# Mutating a minibinder against a DUF190 protein

Our target is a DUF190 domain-containing protein from Bacteroidota.

Target sequence: MQQVQAQIFIDKSDFHQARPVYDFIMQFLLVHKVNGATALTGVMGFGKHQQMKRPNELFSFDEPPMLITFIDEAAKVKAVLTLLRQEYTGGLIITHPVDLF

Starting binder sequence: SRYGNYVIFPLVKLKLSDDGKWIIILGKVVVPDKNGNLVKAYEGYDAVPVDSPYLDKAIADLLDELEREAEEFIKELEQ

Predicted complex (target, then binder):
Amino acid sequence: MQQVQAQIFIDKSDFHQARPVYDFIMQFLLVHKVNGATALTGVMGFGKHQQMKRPNELFSFDEPPMLITFIDEAAKVKAVLTLLRQEYTGGLIITHPVDLF
Amino acid sequence: SRYGNYVIFPLVKLKLSDDGKWIIILGKVVVPDKNGNLVKAYEGYDAVPVDSPYLDKAIADLLDELEREAEEFIKELEQ
């Protein structure tokens, strides 16, 4: 079966409705029974606004970038991401084929 | 505020959810040392509907919870 890795780029401080986006997405992936998923906090990042996002500033709120990644069959990755995009339109989502080693 | 030999600093930031229907309340309480370096920080969040009459209470409740955590930490340092 063709395996595909998905990568979802978001900010830790973003909310989907009343929930942090990272929590919403991780629960969404769990409910749809992807083989596994990992959420990683980035050290730094920036987007089109050219604002550097960093964790751990003393008198400010953390806005670090986050990456959620998972690997599954191509058909399942496509189906799950299609459903996700019906509810959540933010972030950057990319996919690419991988070979399991 | 001051607790024993420490001064704590509460911070609040408001933002909207992605659908614009919720006000997100981000709270932080910072406990620096006498030199201004970070000793500890406590963070949390809450959310209320954008037309909620309880925004001020939600902010106060969140900060009270975080401040209580900071007080407990300081008590352990000064025992």

Every structure and every effect on binding we discuss is computed, not measured.

Step 1. We begin with K13V and L26F, on the binder's second and third strands, and the variant is predicted to bind worse than the start. Valine still touches target F61 but gives up lysine's salt bridge to target E63. The phenylalanine keeps leucine's contacts with target F15 and F61 and adds S13, which may be too little to repay the lost charge pair.

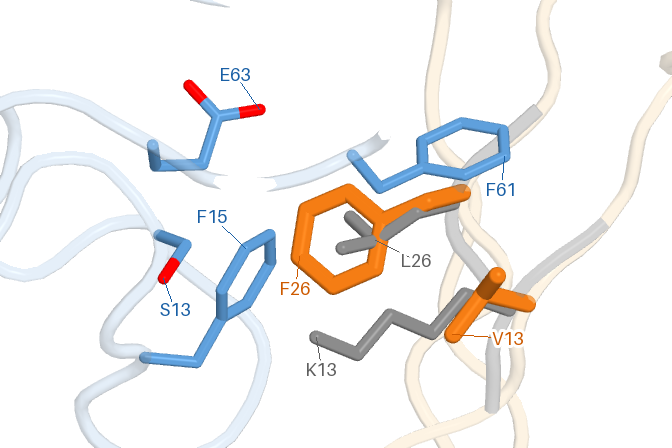
Binder K13V and L26F near target S13, F15, F61 and E63, with old side chains in gray, new ones in orange and target residues in blue. Dashes in these pictures mark polar contacts in a single prediction; the text goes by what most predictions agree on, which may be fewer bonds.

Step 2. With I24Y on strand 3 and Y45L on strand 4, the modelled interface deteriorates sharply. Both original residues rest against target F15, and the tyrosine also reaches P20. The variant cannot be placed reliably on the target, so we have no new contacts to explain why.

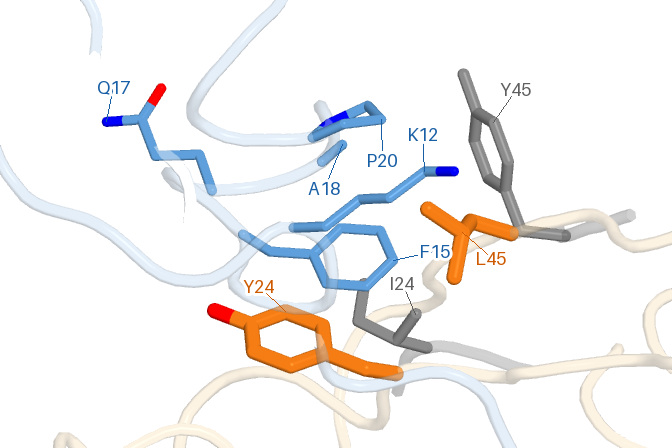
Binder I24Y and Y45L around target F15, A18 and P20.

Step 3. Next come D19S, in a loop, and A47M, on strand 4. This is expected to be a much weaker binder. The aspartate lies against target Q17 and the alanine against target A18. Methionine might crowd that spot, but the new arrangement is too uncertain to tell.

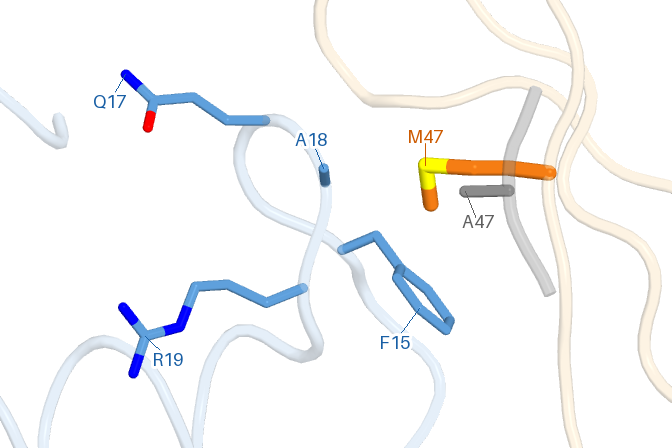
Binder A47M beside target F15, Q17 and A18.

Step 4. Pairing the loop mutation D18Y with G27M on strand 3 gives a design predicted to bind far worse. Tyrosine keeps the backbone hydrogen bond to target F15 and reaches T89 and G90, but loses aspartate's hydrogen bonds to target H16 and Q17. Position 27 only grazes target F61 as either residue, while the contacts of binder D19 with target Q17 and binder V30 with target F59 disappear. The start remains the running best.

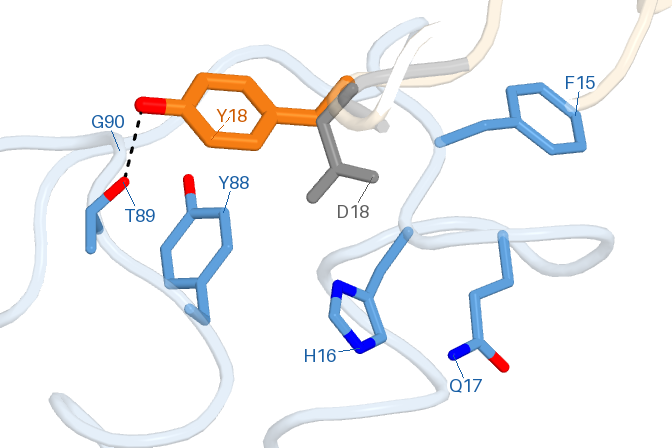
Binder D18Y among target F15, H16, Q17, T89 and G90.

Step 5. Now D18Y comes with Y45L, and the modelled interface improves. The binder shifts, and its Y18 lies against target D14, F15, H16, Y88, T89 and G90, making a hydrogen bond to H16 and a backbone hydrogen bond to D14. Binder L45 keeps target F15 and trades P20 for S13, while binder K15 moves its salt bridge from target D14 to E63. Each mutation has fared badly with another partner, so perhaps the smaller residue at 45 lets the binder settle where the new ring fits. We carry both forward in the new running best.

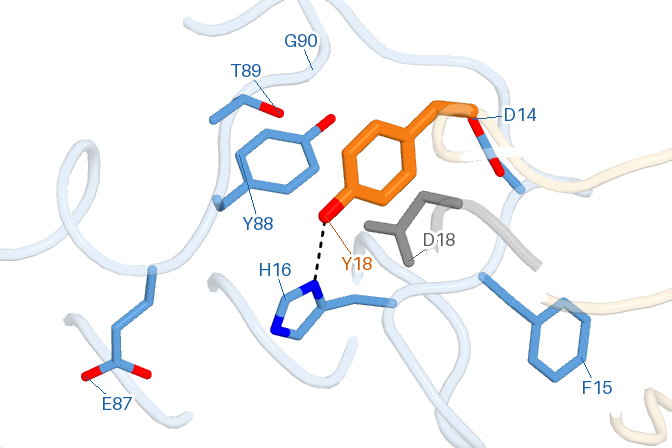
Binder D18Y with target D14, F15, H16, Y88, T89 and G90.

Step 6. To that design we add K15H on strand 2 and G27M, and the result is expected to be a weaker binder. Lysine offers a hydrogen bond to target S13 and a salt bridge to E63, whereas the shorter, mostly neutral histidine hardly reaches either. Position 27 again just brushes target F61, so the lost polar contacts are the likelier cause.

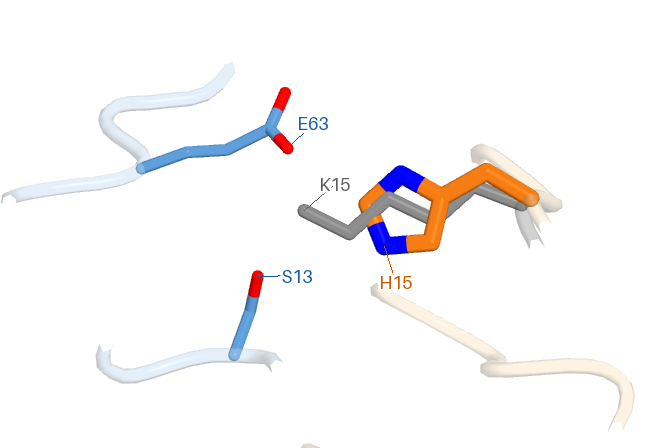
Binder K15H next to target S13 and E63.

Step 7. F9W and K15M both sit on strand 2, and with them the design is predicted to bind much worse. Binder F9 touches target F59 in the starting design, and methionine cannot supply lysine's polar bonds to target S13 and E63. With no dependable model of this complex, we cannot divide the blame.

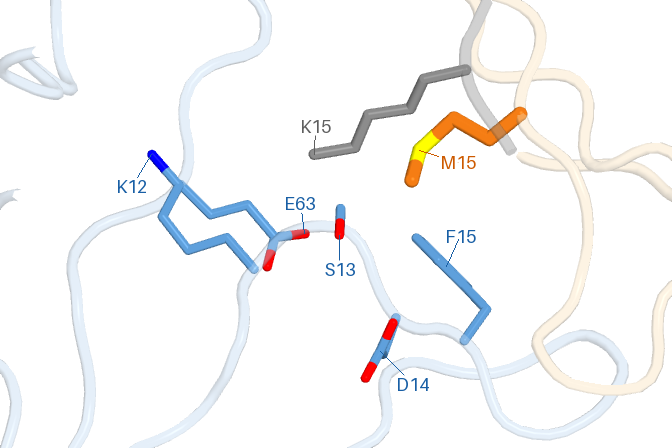
Binder K15M near target S13, D14 and E63.

Step 8. Take K13Y together with K28S on strand 3: the modelled interface deteriorates greatly. Tyrosine gains a hydrogen bond to target K53 and touches F61 and E63, but the salt bridge is gone. Serine still meets target F61, yet loses lysine's hydrogen bonds to the backbone of target L58 and S60, probably for lack of reach. Binder Y18 also slips off target F15.

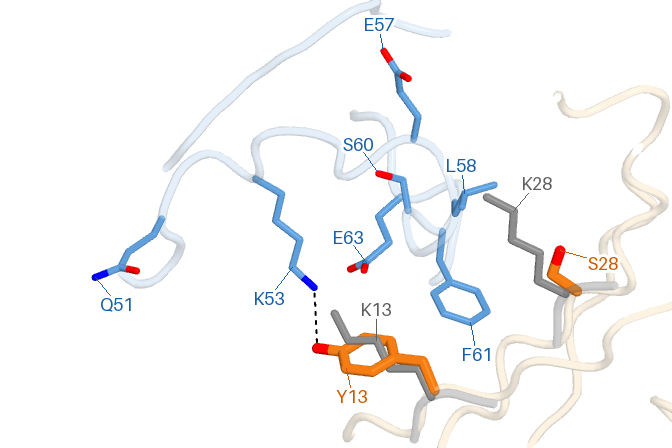
Binder K13Y and K28S with target K53, L58, S60, F61 and E63.

Step 9. Y18N, combined with E43Y on strand 4, is expected to make a far weaker binder. Binder E43 sits near the like-charged target D62, so removing its charge seems harmless, but asparagine has much less surface than tyrosine to lay against target H16, Y88 and their neighbours. That makes Y18N the suspect, although the variant has no trustworthy placement to check.

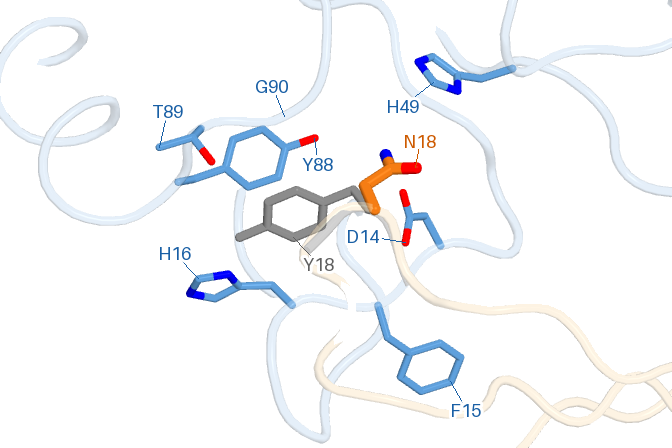
Binder Y18N, overlaid on the earlier design's pose, near target D14, H16, Y88 and T89.

Step 10. Under L26Q and L45Y, the design is predicted to bind far worse. In the running best, binder L26 contacts target F61 and E63, and binder L45 contacts target S13 and F15. A polar amide may suit the neighbouring phenylalanine poorly, and tyrosine may not fit the shifted binder. Both are guesses, since no clear binding arrangement emerges.

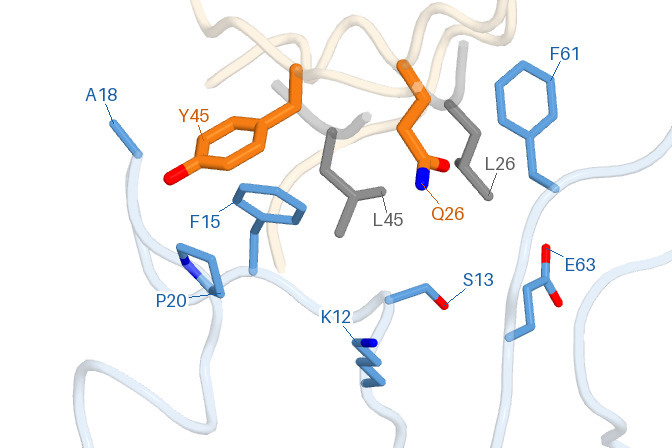
Binder L26Q and L45Y around target S13, F15, F61 and E63.

Step 11. We try E43Y with L45M, and this one is expected to be a stronger binder. Tyrosine removes the negative charge beside target D62 and lies against both D62 and F61. Methionine keeps leucine's contacts with target S13 and F15 and extends to P20. Elsewhere, binder L26 picks up target S13 and binder L38 lets go of target L58. Either mutation could account for the gain, and both enter the running best.

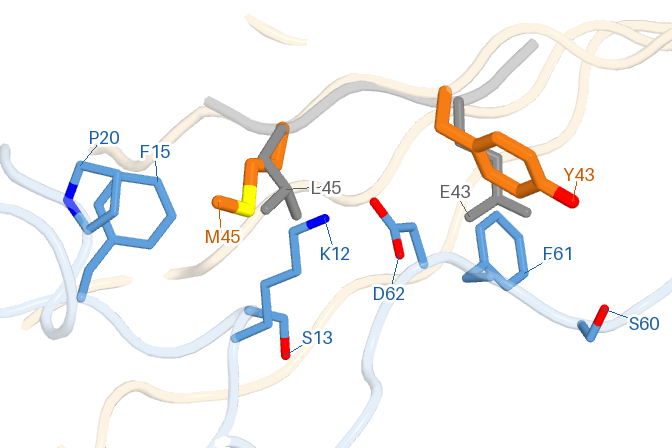
Binder E43Y and L45M with target S13, F15, P20, F61 and D62.

Step 12. M45Y and D46Y change adjacent positions on strand 4, and the modelled interface deteriorates severely. The flexible methionine spans target S13, F15 and P20, while the aspartate scarcely meets F15. We get no reliable new contacts, but as in step 10, a rigid ring at 45 may sit badly once binder Y18 is present.

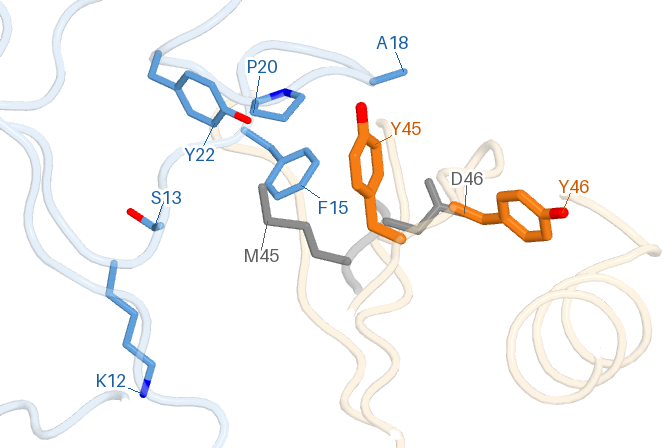
Binder M45Y and D46Y near target S13, F15 and P20.

Step 13. The variant carrying Y43L and A47V is predicted to bind much worse. Leucine finds no lasting partner where tyrosine covers target F61 and D62. Valine adds target A18 to alanine's contact with F15, but binder M45 loses target P20 and binder L26 loses target S13. Regained contacts with target L58 and F59 apparently do not compensate, and simply being uncharged at 43 may not be enough.

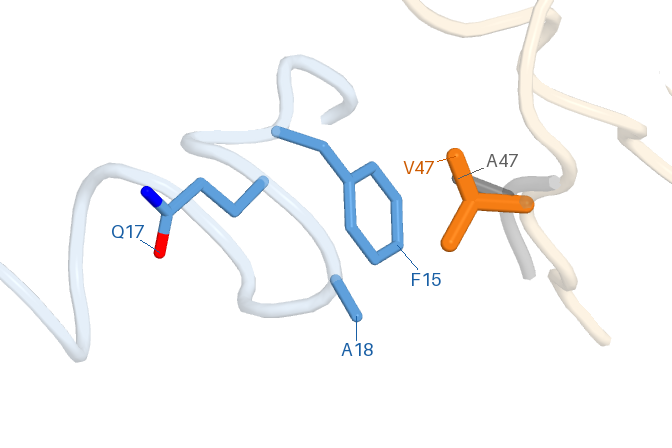
Binder A47V beside target F15, Q17 and A18.

Step 14. On strand 3, W22Y and G27S yield what is expected to be a weaker binder. Tyrosine meets target Q17 and A18 just as tryptophan does, and serine, like glycine, only skims target F61. Binder L38 even recovers target L58, so the contacts do not explain this result.

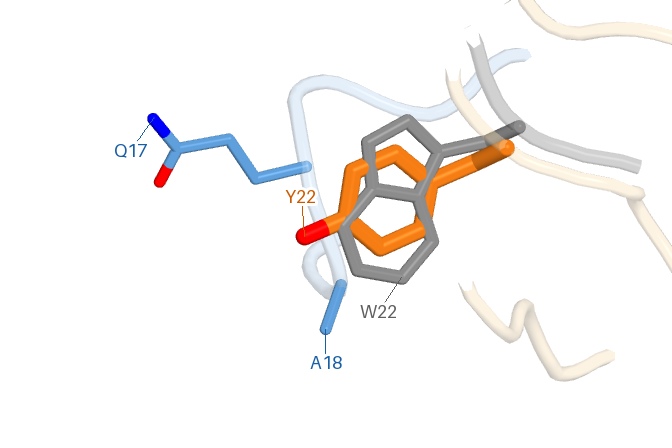
Binder W22Y next to target Q17 and A18.

Step 15. With V30Y on strand 3 and A47F, the modelled interface deteriorates steeply. The valine touches target L58, and the alanine target F15. Aromatic rings may be too bulky for these places, though the complex is too poorly defined to show a clash.

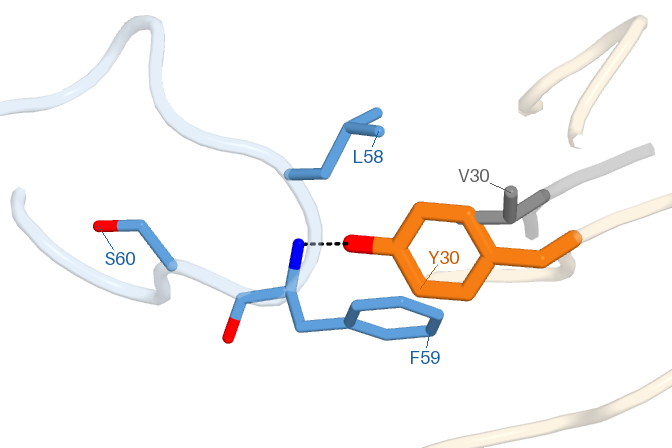
Binder V30Y near target L58, F59 and S60.

Step 16. Introducing K13L and K15Y leaves a design predicted to bind far worse. Leucine would relieve a like-charge approach to target K53, but neither new residue can replace the lysines' salt bridges to target E63. That loss is a plausible cause, although the variant's position on the target is unresolved.

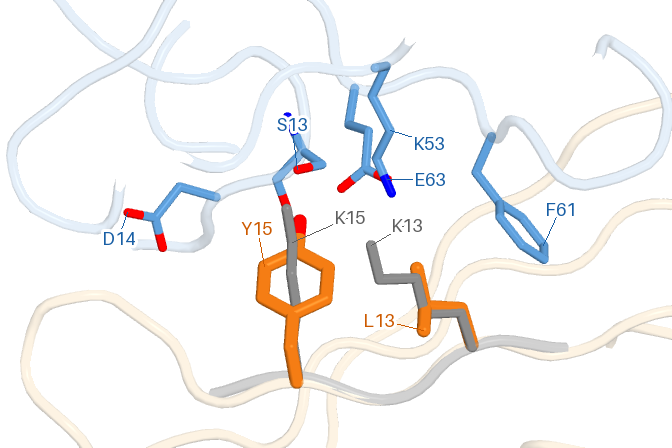
Binder K13L and K15Y, overlaid on the earlier design's pose, with target S13, K53, F61 and E63.

Step 17. Y18D and Y43N together are expected to give a much weaker binder. Small polar side chains replace one ring lying against target H16 and Y88 and another against target F61 and D62. Lost packing is the natural inference, but there is no convincing new structure to confirm it.

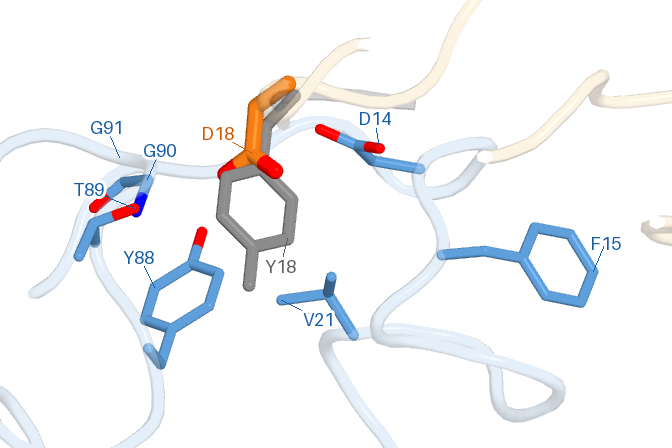
Binder Y18D, overlaid on the earlier design's pose, near target D14, F15, Y88 and T89.

The best design overall is the one from step 11. It differs from the start by D18Y, E43Y and Y45M, is predicted to bind far better, and has a confidently modelled interface.

Final binder sequence: SRYGNYVIFPLVKLKLSYDGKWIIILGKVVVPDKNGNLVKAYYGMDAVPVDSPYLDKAIADLLDELEREAEEFIKELEQ

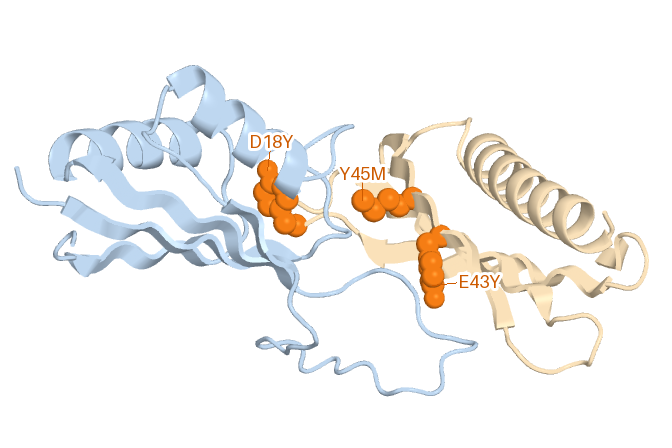
The whole final complex, with the target in pale blue, the binder in pale orange and the side chains that differ from the start as orange spheres.

So what does this target want? Our mutations all come in pairs, so lessons about single positions are inferences. The predictions favor a sheet that covers the target's loop phenylalanines with nonpolar surface: binder I24, M45 and A47 on target F15, and binder L11, L26 and Y43 on target F61. They favor tyrosine at binder position 18, reaching target H16 and Y88 to G90, when it is accompanied by leucine or methionine at 45. Beside target D62, the best design offers a neutral ring in place of an acid, and it keeps binder W22 over target Q17 and A18.

The predictions also favor keeping three binder lysines: K13 and K15 for their charge against target E63, and K28 for its reach to the backbone of target E57, L58 and S60. The changes to avoid, as far as these models go, are replacing those lysines, shrinking the tyrosines at 18 and 43, restoring tyrosine at 45 alongside Y18, and adding bulk at binder positions 27, 30 or 47.